Mutating a minibinder against an integron-associated effector binding domain

The binder covers an exposed strand edge and the neighboring sheet face of an integron-associated effector binding protein domain-containing protein from Bacteria candidate phyla. All structures and binding outcomes here are computed, and none has been measured.

Target sequence: MINKHIIGLKITTTNENNQAQEDINQLRKSFYDQANTELQTFKKEPYTYVVYTNYQGDFQQGNYDCYLGIASESTLTGFASCDIKLEKYQIFDFPYDNPQDTLEARKTIWADQSLKRAYLADLEIYDFEHNRLQIIISTIED

Starting binder, 82 residues: GGKFKFKANLDLEDVKEVVKEFRKLAKKYGAKINYALYDESEKTLYVYYSFPEPNPKLEEIIENLKKEMEKYLKEFLKKKAQ

Co-folded model of the target and the binder:
């Protein structure tokens, strides 16, 4: 079971018309310009989290929320928060050096034809100190 | 390339620790772990590997690498249970 409380910045976006690419790039800039330093004191784990959740309608064209933040026991005024609880999932573990590695990891995951997504929440967990990326996909049982 | 399959009950931090050690073991044998996949519903860790350089004894090396990984995983699970 995965159980995390994430605090950080939140956007709502869509994959329609490549909107997500632009919105998430801006989210990353905002996080590192404005939030990351402030959040360090409350950081429970040495990881940066990206959380995709609250998927609406057609999962390929619908809206969803994206959080960029850290795991914490706190909730802080001025920051968004979400609670993630997953009982069924797959964990993909990749080496990580730069953002191109995230793109390659996603390609590998989407090529896995046995993957049956639940669209509850999906996480990217960056361990920059150890050059590791874990991607967690919520799944339907069998 | 190829893959190994290991039955185990692992949480998120266990997978991180086990795969970290598996990468060290693979390097010792001249292999690269391209990625690992833990399927929670199957309780199964898949390890996808490749050998960047040819080796005439590759089949023997693969078997020895798998055995070392199995040994480490069994010891890891014993320690966690206690």
């Amino acid at each position: 079971m995965i159980n995390k409380h994430i605090i950080g910045l939140k956007i709502t976006t869509t994959n329609e018309n490549n909107q997500a690419q632009e919105d998430i790039n801006q989210l990353r800039k905002s996080f590192y310009d404005q939030a990351n330093t402030e959040l360090q004191t409350f950081k429970k784990e040495p990881y940066t989290y990206v959380v995709y959740t609250n998927y609406q309608g057609d999962f390929q064209q619908g809206n969803y929320d994206c959080y960029l933040g850290i795991a914490s026991e706190s909730t802080l005024t001025g920051f968004a928060s979400c609670d993630i609880k997953l009982e069924k999932y797959q964990i993909f573990d990749f080496p990580y050096d730069n953002p191109q590695d995230t793109l390659e990891a996603r390609k590998t995951i989407w090529a896995d034809q046995s993957l049956k997504r639940a669209y509850l929440a999906d996480l990217e967990i960056y361990d920059f100190e150890h050059n590791r990326l874990q991607i967690i996909i919520s799944t339907i049982e069998d | 390339g190829g893959k190994f399959k290991f039955k185990a009950n692992l949480d998120l931090e266990d997978v991180k620790e086990v795969v970290k050690e598996f990468r060290k073991l693979a390097k010792k044998y001249g292999a690269k772990i391209n990625y690992a996949l833990y399927d929670e519903s199957e309780k199964t860790l898949y390890v996808y590997y490749s050998f960047p350089e040819p080796n005439p004894k590759l089949e023997e090396i693969i078997e020895n690498l798998k055995k070392e990984m199995e040994k480490y995983l069994k010891e890891f699970l014993k320690k966690k249970a206690q």

The binder's second strand pairs with the target's Tyr89 to Asp93 stretch, and its first helix lies alongside. Each candidate carries mutations of the template, the best binder so far.

1. Problem: Is it true that Arg23 to Gln leaves binding unaffected? Solution: No, predicted binding drops. In the binder's helix, Arg23 forms a salt bridge with target Asp93 and a hydrogen bond to its backbone. The candidate has no reliable pose, plausibly because neutral glutamine cannot replace the charge pair.

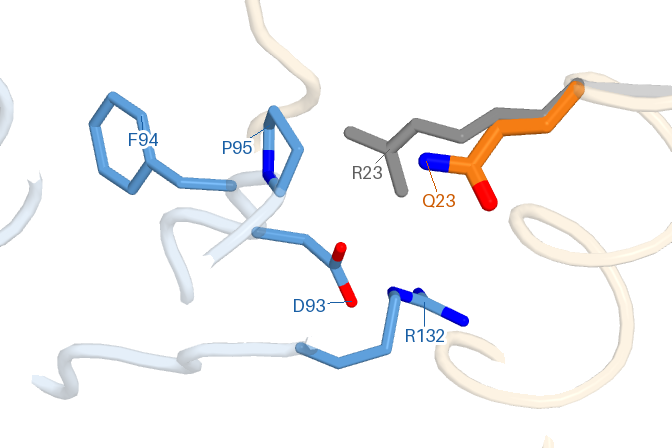
Arg23 to Gln, overlaid on the template's pose near target Asp93 and Arg132, with the old side chain gray, the new orange and target residues blue. The close-ups each come from a single predicted structure, whose polar contacts are dashed; the text counts only contacts that most of the models share.

2. Problem: With Leu12 to Tyr and Val15 to Leu, would the binder hold more firmly? Solution: No, less firmly, as modelled. Both original helix residues touch target Ile91, and Leu12 also meets Ile125 and Ile136. Larger side chains may crowd this hydrophobic patch, but the pose is uncertain and neither mutation can be blamed alone.

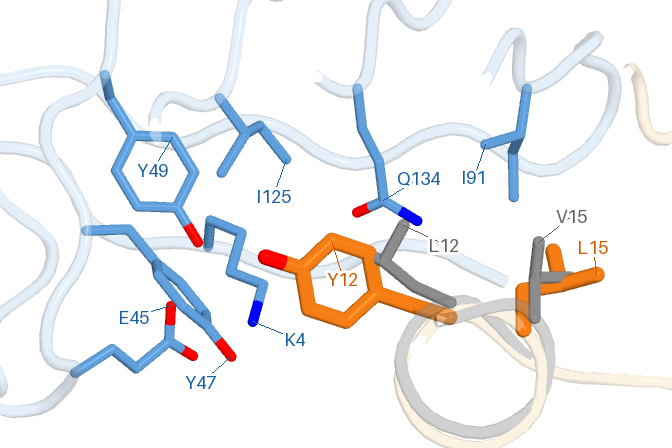
Leu12 to Tyr and Val15 to Leu, overlaid on the template's pose near target Ile91 and Ile125.

3. Problem: Is Asn34 to Asp worth pursuing? Solution: No, it is predicted to bind far worse, with no dependable placement. Asn34, on the pairing strand, only grazes target Phe94 and Pro95. Such light contact does not explain the loss, though the new charge may be unwelcome.

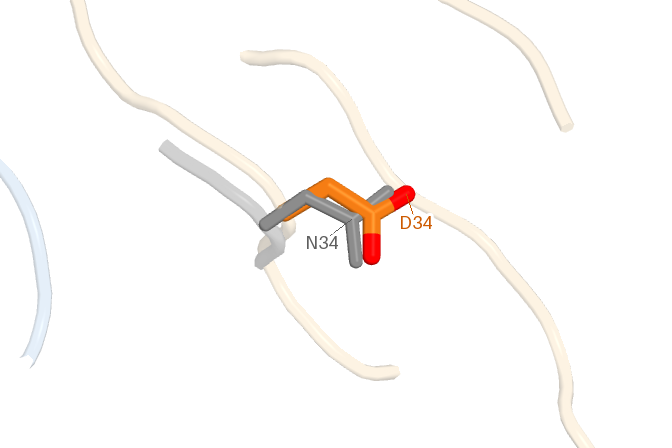
Asn34 to Asp, overlaid on the template's pose, with no target residue close enough to draw.

4. Problem: Does Tyr29 to His leave binding unaffected? Solution: Yes, essentially, in the prediction. Neither side chain at this helix position keeps lasting contact with the target. The template stays.

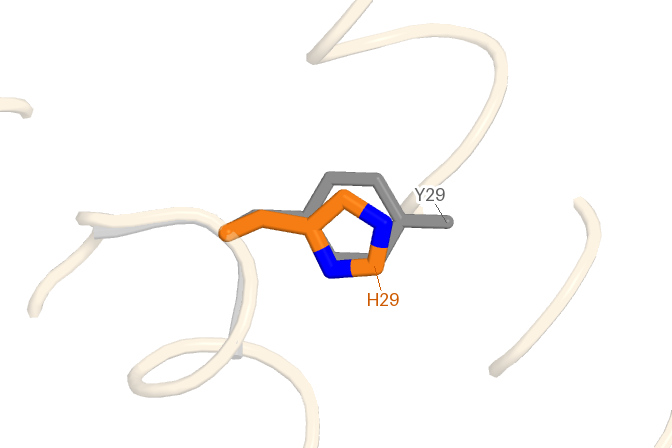
Tyr29 to His, with no target residue close enough to draw.

5. Problem: Would Leu37 to Met with Glu40 to Asp give a firmer hold? Solution: Yes, a far firmer predicted hold, and this becomes the template. Met37 lies against target Gln90 and Phe92, as leucine did. Asp40, in the loop after the strand, still touches target Tyr89, although their backbone hydrogen bond is absent in this model. Flexible methionine may fit better, but the contacts neither explain the gain nor single out a mutation.

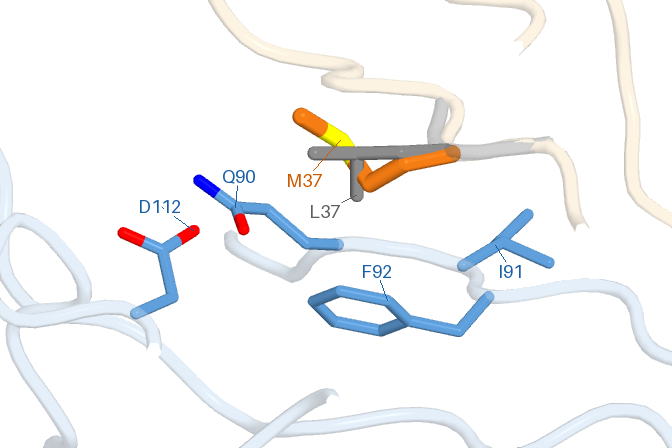
Leu37 to Met beside target Gln90 and Phe92.

6. Problem: Does Leu12 to Glu merit pursuing? Solution: No, computed binding is far worse. The template's Leu12 nestles against target Ile91, Gln134 and Ile136. The candidate finds no convincing pose, probably because burying a carboxylate among isoleucines is costly.

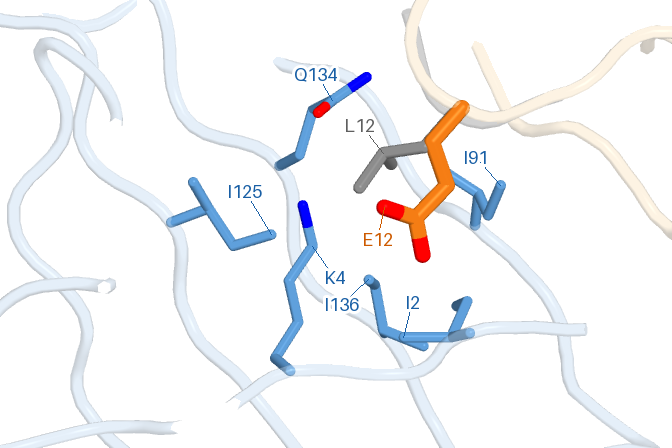
Leu12 to Glu, overlaid on the template's pose near target Ile91, Gln134 and Ile136.

7. Problem: Is binding indifferent to Met37 to Tyr? Solution: No, predicted binding falls sharply and the pose becomes uncertain. The space beside target Gln90 and Phe92 accepts leucine or methionine, so a broad, rigid ring may be too bulky.

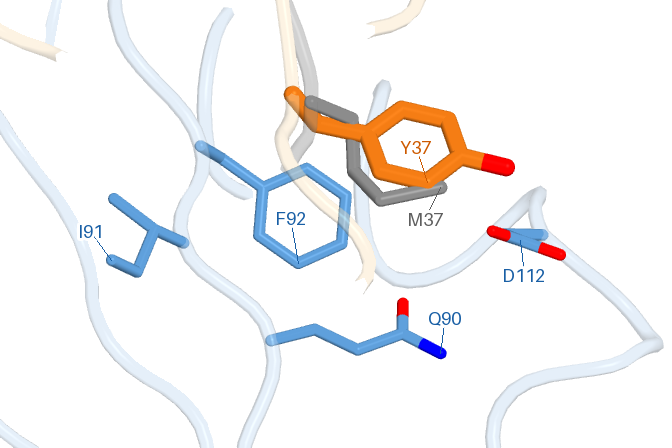
Met37 to Tyr near target Gln90 and Phe92.

8. Problem: Would Ala36 to Met tighten the grip? Solution: No, the modelled grip is much weaker. Ala36 makes a backbone hydrogen bond with target Asp93. The candidate cannot be placed reliably, suggesting that a long side chain disturbs the strand pairing or the binder's own fold.

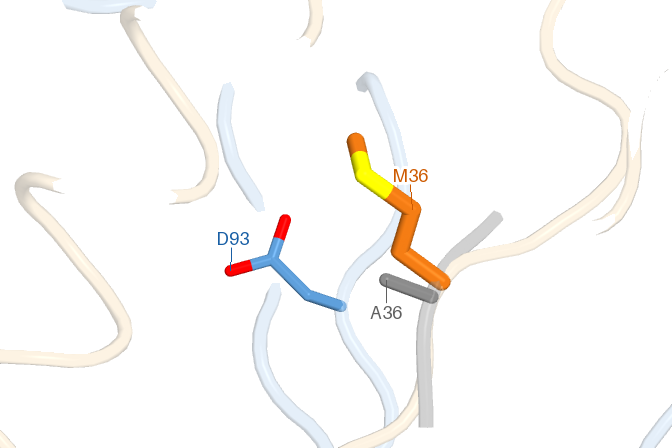
Ala36 to Met, overlaid on the template's pose near target Asp93.

9. Problem: Is Leu12 to Gln with Glu13 to Thr worth pursuing? Solution: No, it is expected to bind far worse, and no trustworthy pose emerges. Glutamine brings polarity to the isoleucine patch, while threonine replaces a glutamate that hydrogen-bonds to target Tyr47. Either could contribute.

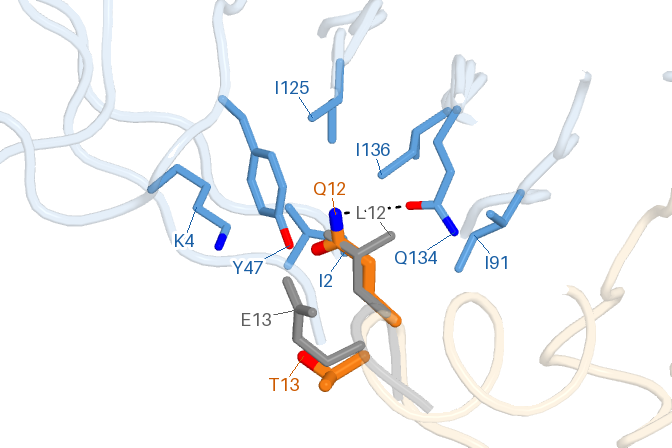
Leu12 to Gln and Glu13 to Thr near target Tyr47, Ile91 and Ile136.

10. Problem: Does Leu12 to Val leave binding as it is? Solution: No, predicted binding drops steeply. Valine still touches target Ile91 and Ile136, adds Ile2, and hydrogen-bonds to Gln134 through its backbone. The contacts show no obvious defect, but valine is shorter and less suited to a helix, so leucine's shape probably matters as well as its hydrophobicity.

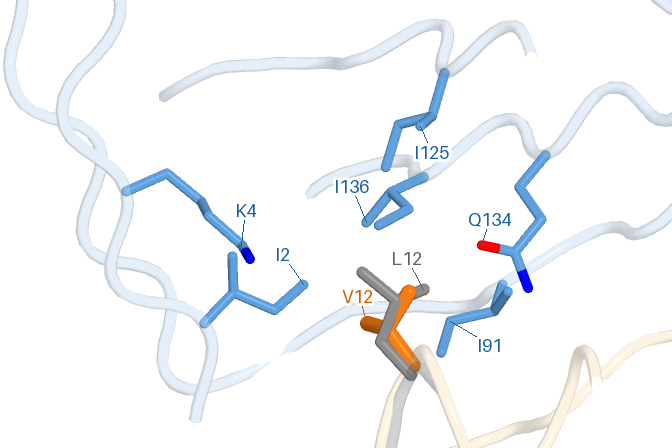
Leu12 to Val among target Ile2, Ile91, Gln134 and Ile136.

11. Problem: With Val19 to Ile, would the binder hold more firmly? Solution: No, less firmly, by computation. Val19 rests on target Asp93, whereas isoleucine only brushes Asp93 and Arg132. The binder's Arg23 also loses its hydrogen bond to the Asp93 backbone, so the extra carbon may nudge the helix away.

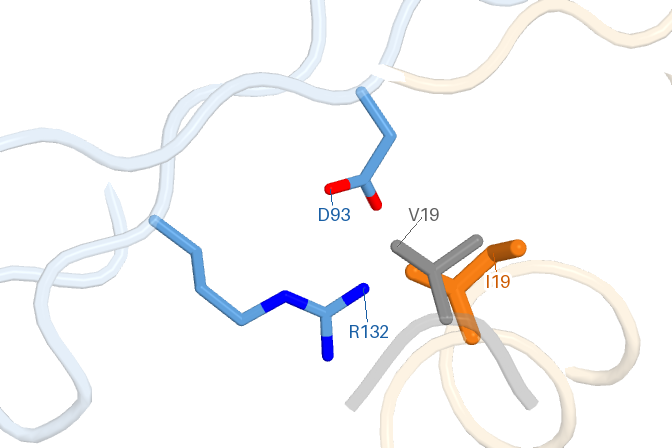
Val19 to Ile beside target Asp93 and Arg132.

12. Problem: Is Tyr38 to Arg promising? Solution: No, it is predicted to bind worse. Arginine keeps the backbone hydrogen bond and contact with target Ile91. However, binder Met37 and Asp39 lose touch with target Gln90, and new contacts, from binder Arg23 to target Pro95 and binder Asp40 to Gln90, apparently fail to compensate. The strand may sit differently.

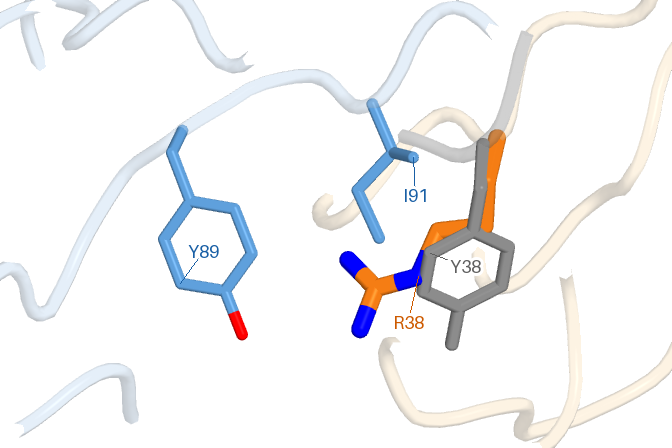
Tyr38 to Arg beside target Tyr89 and Ile91.

13. Problem: Does Arg23 to Gln leave binding unaffected in the present template? Solution: No, modelled binding drops. Glutamine hydrogen-bonds to target Arg132 and removes the like-charge encounter there, but gives up both links to Asp93. Those links appear to outweigh the repulsion.

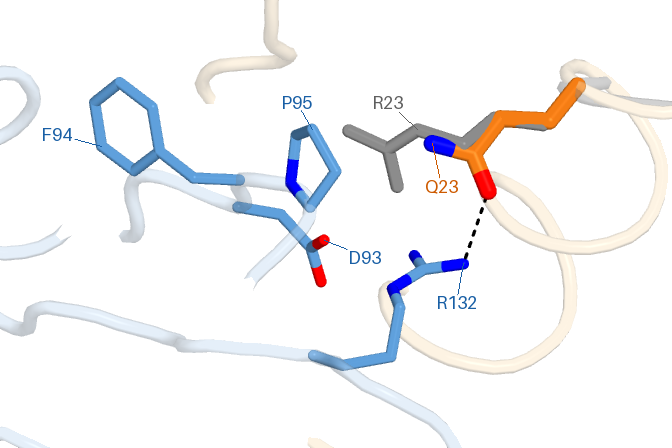
Arg23 to Gln near target Asp93 and Arg132.

14. Problem: Would Asp39 to Leu strengthen the hold? Solution: No, the predicted hold is about as before, and the template stays. Leucine gives up a hydrogen bond to target Gln90 but still touches it and reaches Asp142. That bond seems dispensable, or the added contact offsets it.

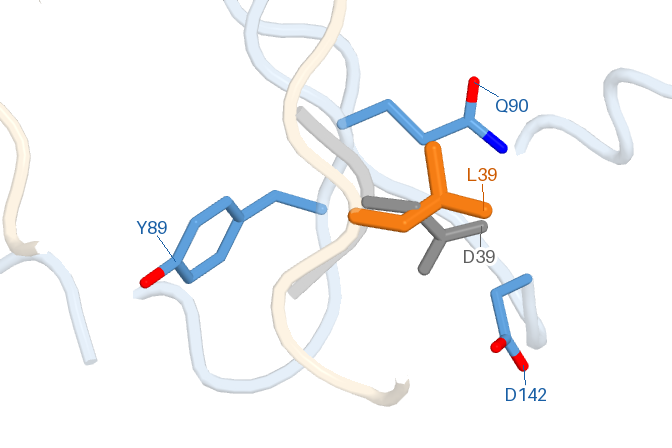
Asp39 to Leu beside target Gln90 and Asp142.

15. Problem: Is Lys16 to Glu worth pursuing? Solution: No, computed binding is far worse, with no settled pose. Lys16 lies against target Tyr47 and Gln134, and its backbone hydrogen-bonds to Arg132. Target Asp127 is nearby and may repel a glutamate.

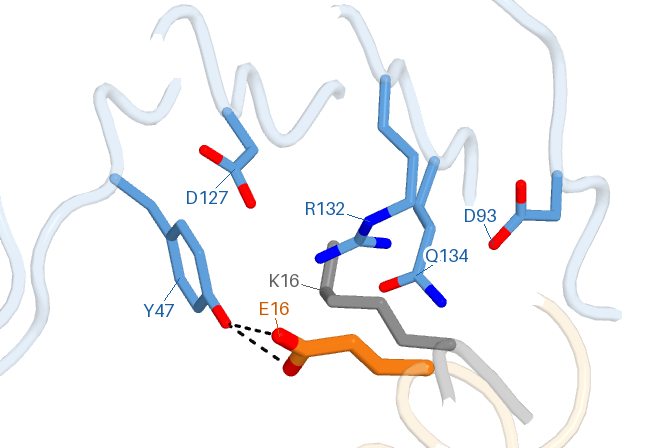
Lys16 to Glu near target Tyr47, Asp127, Arg132 and Gln134.

16. Problem: Is it true that Lys20 to Glu leaves binding unaffected? Solution: No, predicted binding rises, and this becomes the template. Lys20 only skims target Arg132, while glutamate forms a salt bridge with it. Turning like charges into opposite ones probably explains the gain, even though binder Lys16 loses contact with target Gln134 and comes close to Arg132.

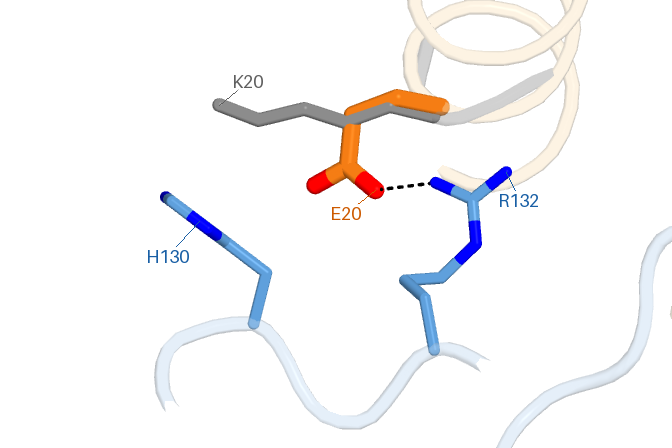
Lys20 to Glu near target His130 and Arg132.

17. Problem: With Glu20 to Asp and Tyr38 to His, would the binder hold more firmly? Solution: No, about as firmly, as modelled, so the template stays. Aspartate preserves the salt bridge with target Arg132. Histidine keeps the backbone bond to target Ile91 but loses the side-chain contact. Binder Lys16 trades a salt bridge with target Asp127 for contact with Arg132 and Gln134. Opposing effects could be cancelling.

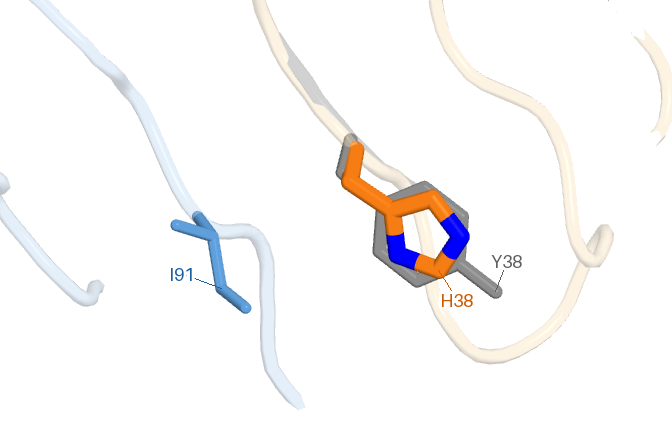
Tyr38 to His beside target Ile91.

18. Problem: Does Asp40 to Asn merit pursuing? Solution: Yes, it is predicted to bind far better and becomes the template. In the preceding template, Asp40 touches target Tyr89 and bonds to it backbone to backbone. Asparagine keeps both interactions, touches Lys88, and adds hydrogen bonds to the backbone of Glu87 and Tyr89. Its amide can donate hydrogen bonds where a carboxylate cannot, which likely explains the gain.

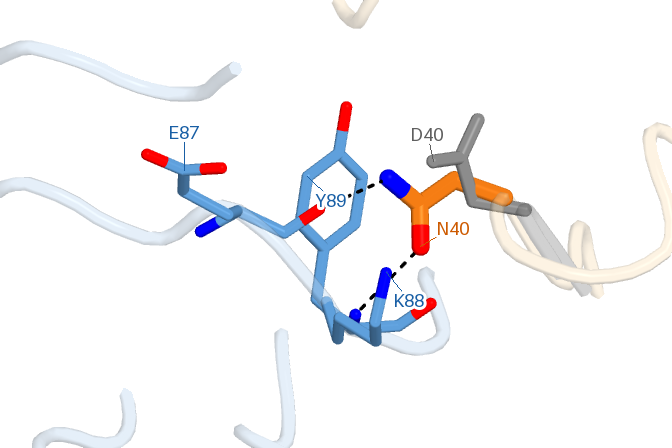
Asp40 to Asn beside target Glu87, Lys88 and Tyr89.

The best design is candidate 18, which differs from the start by Lys20 to Glu, Leu37 to Met and Glu40 to Asn. Its interface is confidently modelled, and its predicted binding is far better than the start's.

Final sequence: GGKFKFKANLDLEDVKEVVEEFRKLAKKYGAKINYAMYDNSEKTLYVYYSFPEPNPKLEEIIENLKKEMEKYLKEFLKKKAQ

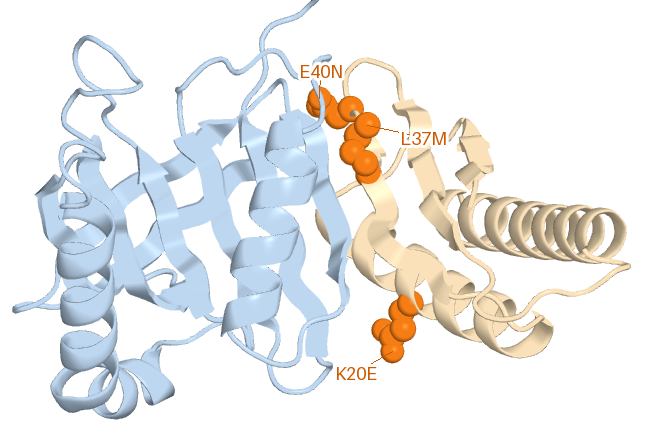
The final complex, with the target pale blue, the binder pale orange and side chains that differ from the start as orange spheres.

The predictions favor a binder strand paired with the target's edge through the backbones of Ala36, Tyr38 and Asn40. They favor a small side chain at binder position 36, a flexible hydrophobic one at 37 and a hydrogen-bond donor at 40. Tyr35 covers target Phe92, Phe94 and Thr108, though it is never varied. Positions 29 and 39 tolerate the replacements tried.

On the helix, they favor Leu12 against the target's isoleucines, compact Val19, and charges matched to the target: Lys16 by Asp127, an acid at 20 by Arg132, and Arg23 by Asp93. They count against charged or shorter replacements for Leu12, added bulk at 19, 36 or 37, an acid at 16 or 34, glutamine at 23 and arginine at 38.